# Mutating a minibinder against DndE

The target is the archaeal DNA sulfur modification protein DndE, or possibly one domain of it: MESFNRIRISSDSTIKLRTLKTRTGLTPNLLCRIGLCYSLNKGPTPKGITEIDEEGQEFNRYTLTGQFDIYIIALIKQRCLIDEINPKSSFIEQFKLHLNNGIQLMYGRVRSLMDINNLLDDTK

The starting design is a 67-residue minibinder: MTAEEAFKEAARALIELILEEGLKNDRLAHEMTVEETIAEAREGVKKGPPPLSPPLENYIKELEELL

This is the structural model for those sequences.
């Protein structure tokens, strides 16, 4: 049985995630959940980005997704289907790409806890 | 409504749910000391992933069917 239990984000994402924690007071796991879903909401990952380093912070997948694991997985599969990506062969890659992208997008949009609410206005 | 628009609404709803539940749960994590965090991690290693019976079982089944 194939499973993935560990996910490592990029060095750059690790630095930005620490900054986001300072800005918002939210835990890295919560920030990652929000960022991942925000990236999925915005569309496919940017074209031409197929490889990012995995030298940053490591997460246990179950604590990363928490109680929302089944919902997050369903959204990633559905994002893949809309984007004409085979979810069976690309799921783990897409998880990692959207996670790192989400951290980047949040870093650019979120200066404080109140800005987290403003992300919801942008998800329309 | 397009498929993209329907998906965006679902993703937005999940973000709202994550925020609502995360602020309740992760606020406690923000108040933990380094020692308490280490103790919780050690306890998690002993027990392994919690058995969330229906959701975890469905997750594994969906992965096996799609992956």

The site is largely helical. The binder's first helix lays Phe7, Leu14, Ile15, Ile18 and Leu19 across a mostly hydrophobic surface that includes target Ile34, Cys37, Phe68, Tyr71, Leu75 and Leu120. Binder Glu4 forms a salt bridge with target Arg79, and binder Lys8 hydrogen-bonds to target Asn41.

Every structure and outcome here is computed, not measured. Each round mutates the best binder so far, called the reference.

## Round 1: p.Ala3Glu/p.Arg27Lys/p.Asn58Gln

What comes of adding an acid to helix 1, with conservative swaps in a loop and helix 3? Predicted affinity rises, and this becomes the reference.

Ala3 only grazes target Ile82, whereas the longer Glu3 rests against it and hydrogen-bonds to target Gln78. Positions 27 and 58 make no lasting contact before or after. Glu3 offers a plausible explanation, but its effect is not isolated.

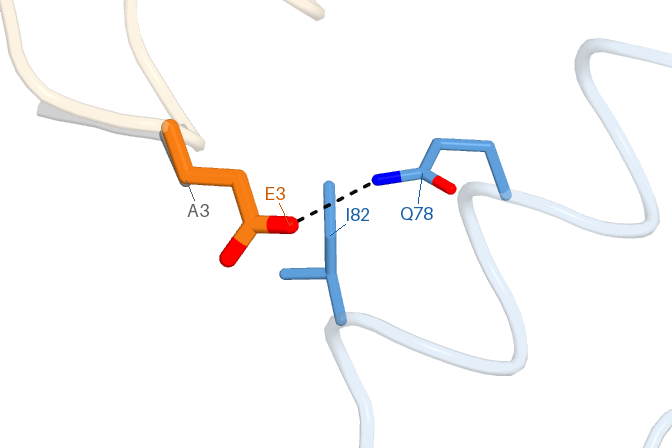
The p.Ala3Glu mutation beside target Gln78 and Ile82, with the old side chain gray, the new one orange and target residues blue. The close-ups each come from a single predicted structure, whose polar contacts are dashed; the text follows the consensus of the predictions, so the two can differ.

## Round 2: p.Glu16Tyr/p.Ile18Leu/p.Ala29Gly

How about an aromatic ring and a leucine in helix 1, plus a loop glycine? The design ranks lower and is dropped.

In the reference, Glu16 meets target Leu120, and Ile18 meets target Arg33 and Phe68. The mutant cannot be placed reliably on the target, so its contacts offer no explanation.

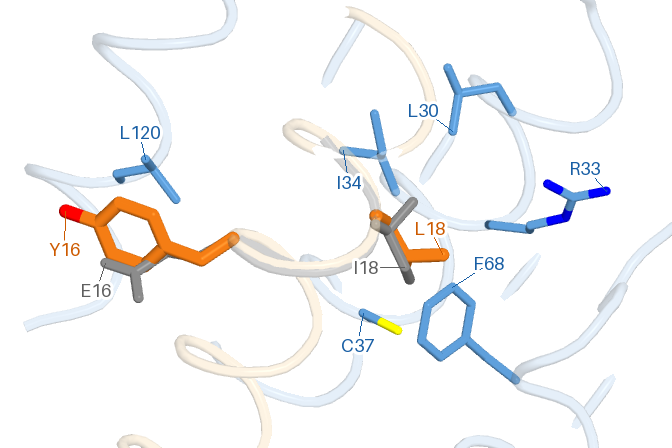
Mutations p.Glu16Tyr/p.Ile18Leu near target Arg33, Phe68 and Leu120.

## Round 3: p.Ala11Met/p.Ile15Arg

What do two longer side chains do on the contact face of helix 1? They are predicted to diminish binding, and the reference stands.

Met11 reaches beyond alanine's partner, target Asn41, to target Cys37, Leu40 and Leu75. Arg15 keeps isoleucine's neighbors and hydrogen-bonds to the backbone of target Leu119. However, binder Lys8 loses part of its hold on target Asn41. Crowding, or a charge in hydrophobic surroundings, may outweigh the gains.

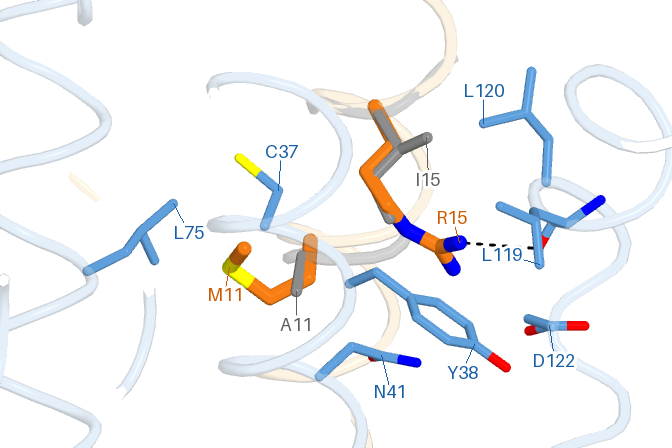
Mutations p.Ala11Met/p.Ile15Arg among target Cys37, Asn41, Leu75 and Leu119.

## Round 4: p.Leu14Pro

What happens with proline in the middle of helix 1? This is expected to be a weaker binder, so leucine stays.

Leu14 nestles among target Cys37, Tyr71, Ile72 and Leu75, while the mutant has no trustworthy bound arrangement. Proline lacks the amide hydrogen a helix needs, so it probably disturbs the backbone as well as removing central packing.

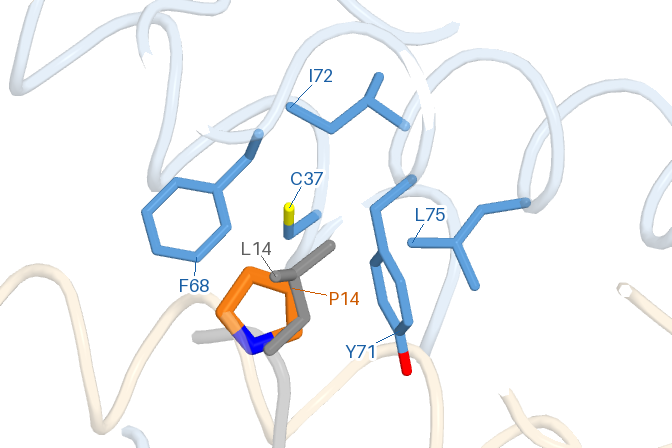
The p.Leu14Pro site among target Cys37, Tyr71, Ile72 and Leu75.

## Round 5: p.Pro50Glu

And if a proline early in helix 3 becomes glutamate? Predicted affinity falls, and Pro50 is retained.

Its ring lies against target Gln67 and Phe68, but Glu50 finds no stable partner. The binder moves, and helix 3 loses contacts with target Tyr71, Lys77 and Gln78. The rigid ring may help seat this helix.

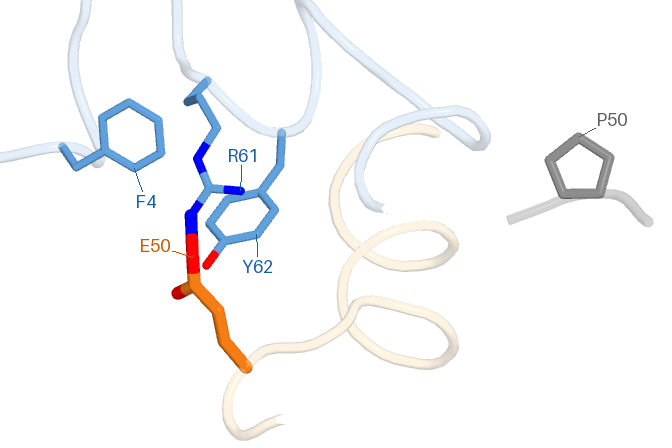
The p.Pro50Glu site with target Phe4, Arg61 and Tyr62, the old binder overlaid on the new pose.

## Round 6: p.Leu17Met/p.Leu23Ile/p.Leu28Thr

What follows from replacing two leucines in helix 1 and one in the next loop? The variant ranks lower and is set aside.

Met17 contacts target Phe68 as leucine does, and Ile23 still skims target Leu26. Position 28 trades a faint contact with target Thr27 for one with target Gly25. These small differences do not explain the result.

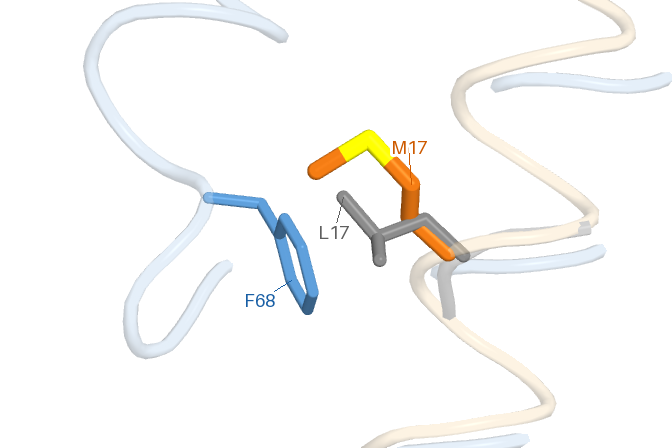
The p.Leu17Met mutation beside target Phe68.

## Round 7: p.Lys8Arg/p.Glu16Met/p.Tyr59Met

How does an arginine in helix 1 fare alongside methionines in helices 1 and 3? The combination is predicted to diminish binding and is discarded.

Arg8 lacks lysine's hydrogen bond to the backbone of target Asn41. Met16 stays on target Leu120, and Met59 engages target Leu75 and Gln78 more than tyrosine does. Yet the binder resettles, and its Leu63 and Leu67 lose their contacts. No single mutation can be blamed.

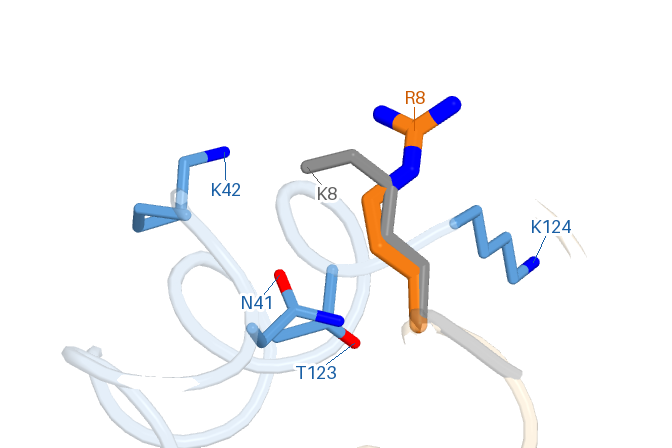
The p.Lys8Arg mutation near target Asn41, Lys42, Thr123 and Lys124.

## Round 8: p.Ser53Arg

What if a small serine in helix 3 becomes a long, charged arginine? Predicted affinity rises sharply, making this the new reference.

Neither residue holds a persistent target contact, but the binder repositions. Its Leu14, Leu17 and Leu19 gain contacts with target Phe68, Tyr71 and Leu120, respectively, while losses include Glu3's hydrogen bond. The benefit may come indirectly from better hydrophobic packing, though the contacts do not show why arginine prompts the move.

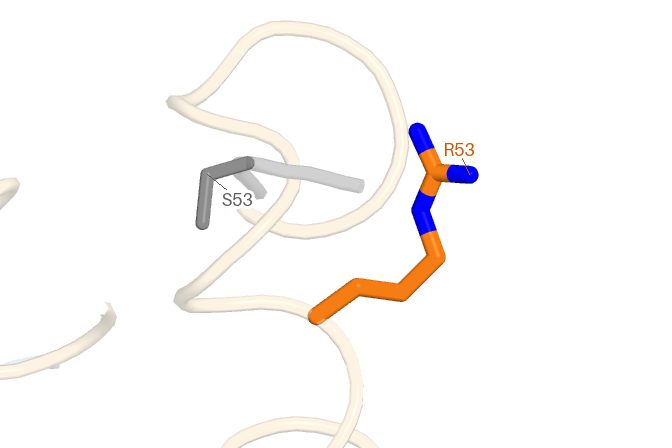
The p.Ser53Arg site, the old binder overlaid on the new pose, with no target residue close enough to draw.

## Round 9: p.Leu28Ala/p.Gly44Ala

What does alanine do in place of a loop leucine and a helix 2 glycine? The pair is predicted to boost binding, and both join the reference.

Glancing contacts become fuller ones: Ala28 sits against target Thr63, and Ala44 against target Tyr71. A smaller side chain may let the loop settle, and alanine favors a helix more than glycine does. Their contributions are not separated.

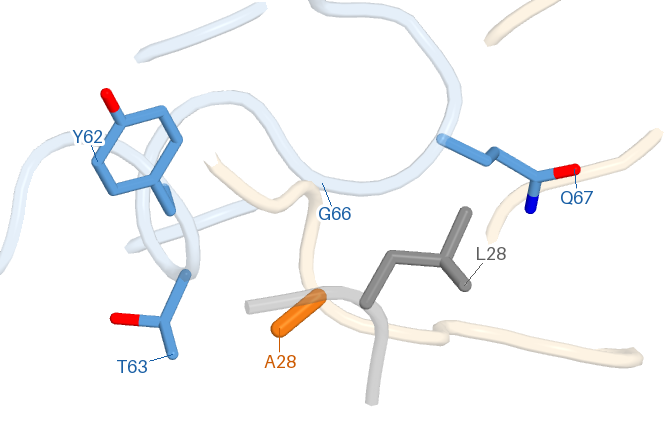
The p.Leu28Ala mutation near target Tyr62, Thr63, Gly66 and Gln67.

## Round 10: p.Glu4Ser

Does it matter if an acid near the start of helix 1 becomes serine? Predicted affinity is about unchanged, and the reference keeps Glu4.

The salt bridge to target Arg79 disappears. Binder Lys8 gains a hydrogen bond to target Asn41 but also approaches the like charge of target Lys42. The bridge may be worth little, or its loss may be offset.

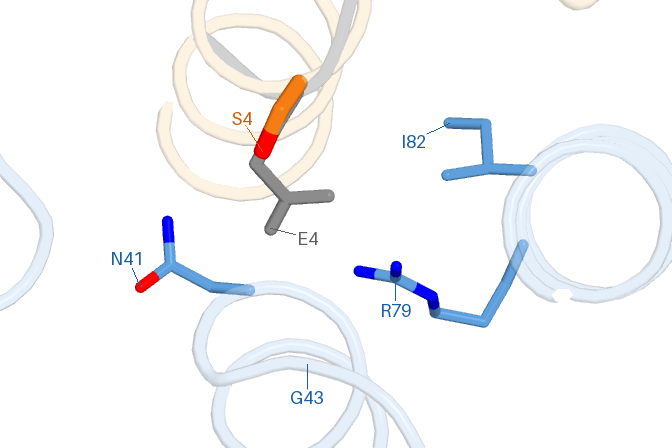
The p.Glu4Ser mutation near target Asn41, Arg79 and Ile82.

## Round 11: p.Ala29Val

What about valine for a loop alanine? This is expected to be a weaker binder, so Ala29 remains.

Ala29 touches target Tyr62 and Asp69, and shares a main-chain hydrogen bond with that tyrosine. Val29 touches target Tyr62 and Gly66 but lacks the bond. Its branched side chain may hold the backbones apart.

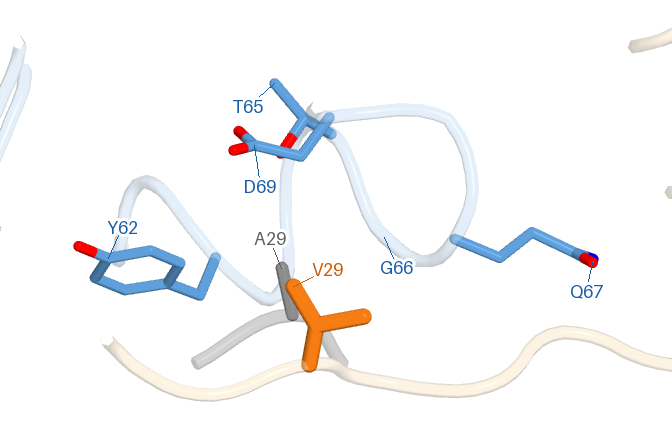
The p.Ala29Val mutation beside target Tyr62, Gly66 and Asp69.

## Round 12: p.Leu52Phe

How does phenylalanine compare with leucine in helix 3? It ranks lower and is not kept.

Both side chains lie against target Tyr71 and Leu75, so their partners alone do not explain the difference. The larger, flat ring perhaps fits this patch less comfortably.

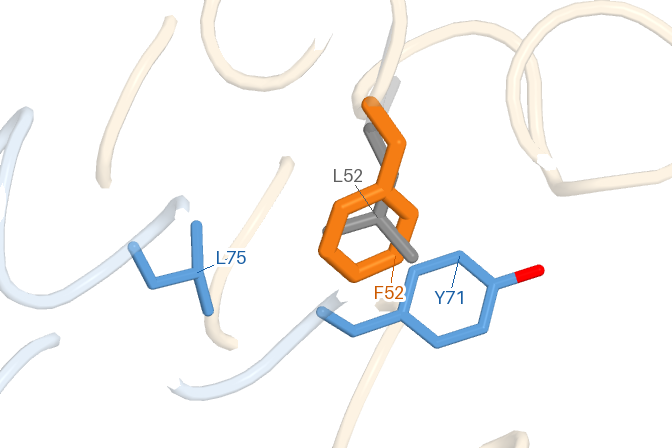
The p.Leu52Phe mutation beside target Tyr71 and Leu75.

## Round 13: p.Gly22Ala

What does an added methyl group do late in helix 1? Predicted affinity falls, leaving the reference unchanged.

Gly22 just brushes target Leu30 and Phe68, while Ala22 makes fuller contact with that leucine. Although alanine usually suits helices, this spot may leave too little room for a side chain.

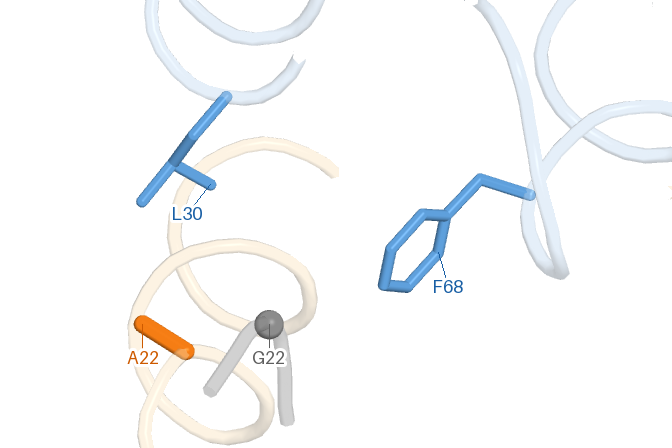
The p.Gly22Ala mutation near target Leu30 and Phe68.

## Round 14: p.Ala10Val/p.Leu63Val

And a valine in each of helices 1 and 3? Predicted affinity falls steeply, and neither is carried forward.

Position 10 stays marginally in touch with target Leu75, and position 63 goes from grazing target Met1 to resting on target Tyr62. Elsewhere, binder Leu14, Ala29 and Ala41 lose target Ile72, Asp69 and Ile70, respectively. Valine branches close to the backbone, so either mutation could disturb how the helices sit together.

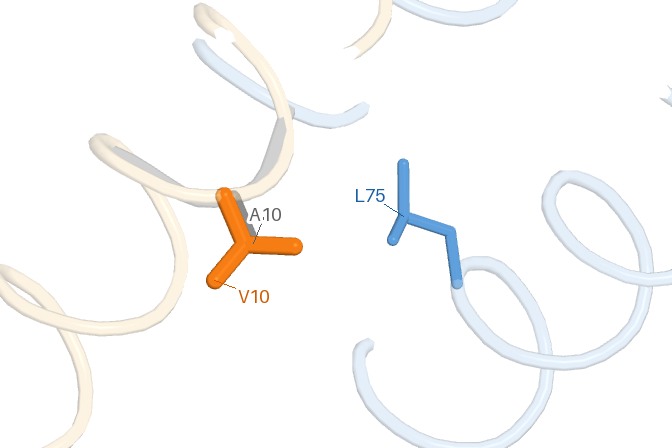
The p.Ala10Val mutation near target Leu75.

## Round 15: p.Lys27Arg/p.Gly48Ser/p.Gln58Asn

What if two earlier mutations are reversed and a loop glycine becomes serine? The design ranks about level, and the reference holds.

Arg27 preserves lysine's main-chain hydrogen bond with target Gln67, which does not involve the side chain. Position 48 still skims target Tyr71. In helix 3, Asn58 exchanges glutamine's contact with target Leu81 for a hydrogen bond to target Gln78, possibly an even trade.

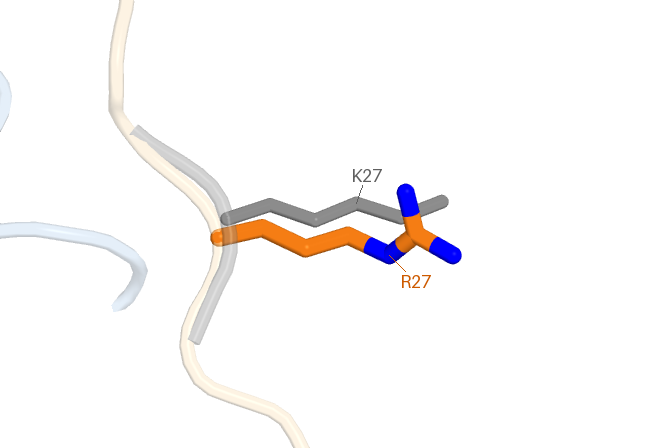
The p.Lys27Arg mutation, with no target residue close enough to draw.

## Round 16: p.Leu23Glu/p.His30Lys/p.Gly48Ser

How does the same serine fare with an acid late in helix 1 and a loop lysine? Predicted affinity hardly moves, and the mutations are not adopted.

Leu23 only grazes target Leu30, whereas Glu23 rests on it and hydrogen-bonds to target Thr27. Ser48 engages target Tyr71, and position 30 remains peripheral. Binder Pro55 loses target Ala74, but the contacts do not clearly explain why the gains bring no benefit.

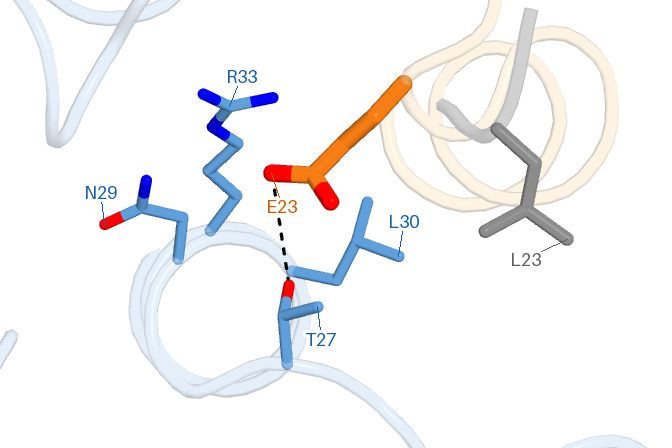
The p.Leu23Glu mutation near target Thr27, Asn29, Leu30 and Arg33.

## What this target wants from a binder

The best design comes from round 9 and is expected to be a much stronger binder than the start. It carries p.Ala3Glu/p.Arg27Lys/p.Leu28Ala/p.Gly44Ala/p.Ser53Arg/p.Asn58Gln.

Its sequence is: MTEEEAFKEAARALIELILEEGLKNDKAAHEMTVEETIAEAREAVKKGPPPLRPPLEQYIKELEELL

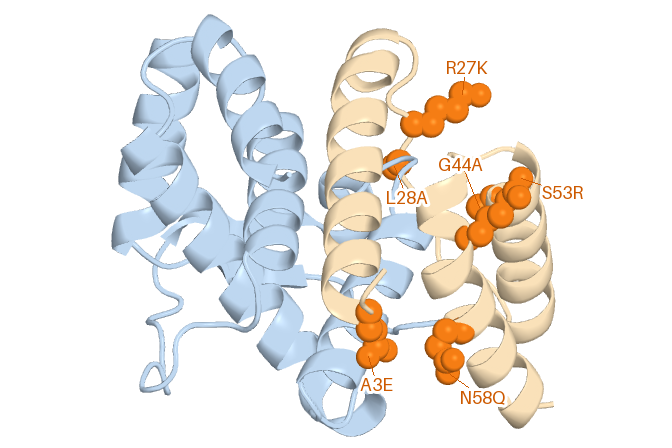
The final complex, with the target pale blue, the binder pale orange and side chains that differ from the start as orange spheres.

The predictions favor an unbroken, hydrophobic first helix. Binder Phe7, Leu14, Ile15, Leu17, Ile18 and Leu19 cover the surface around target Cys37, Phe68, Tyr71, Leu75 and Leu120, while binder Lys8 hydrogen-bonds to target Asn41.

They also favor small residues at binder positions 22, 28, 29 and 44: glycine at the first and alanine at the others, though 28 and 44 gain their alanines only as a pair. The loop uses its backbone to bond with target Tyr62 and Gln67. In helix 3, they prefer Pro50, leucine over phenylalanine at 52, and especially Arg53, whose benefit appears indirect.

The changes to avoid, by these predictions, are proline at binder position 14, extra bulk at 22, 29 or 52, and the pairs Met11 with Arg15 and Val10 with Val63. Polar contacts at the edge, such as binder Glu4's salt bridge, seem more negotiable, and added contacts alone do not ensure higher predicted affinity.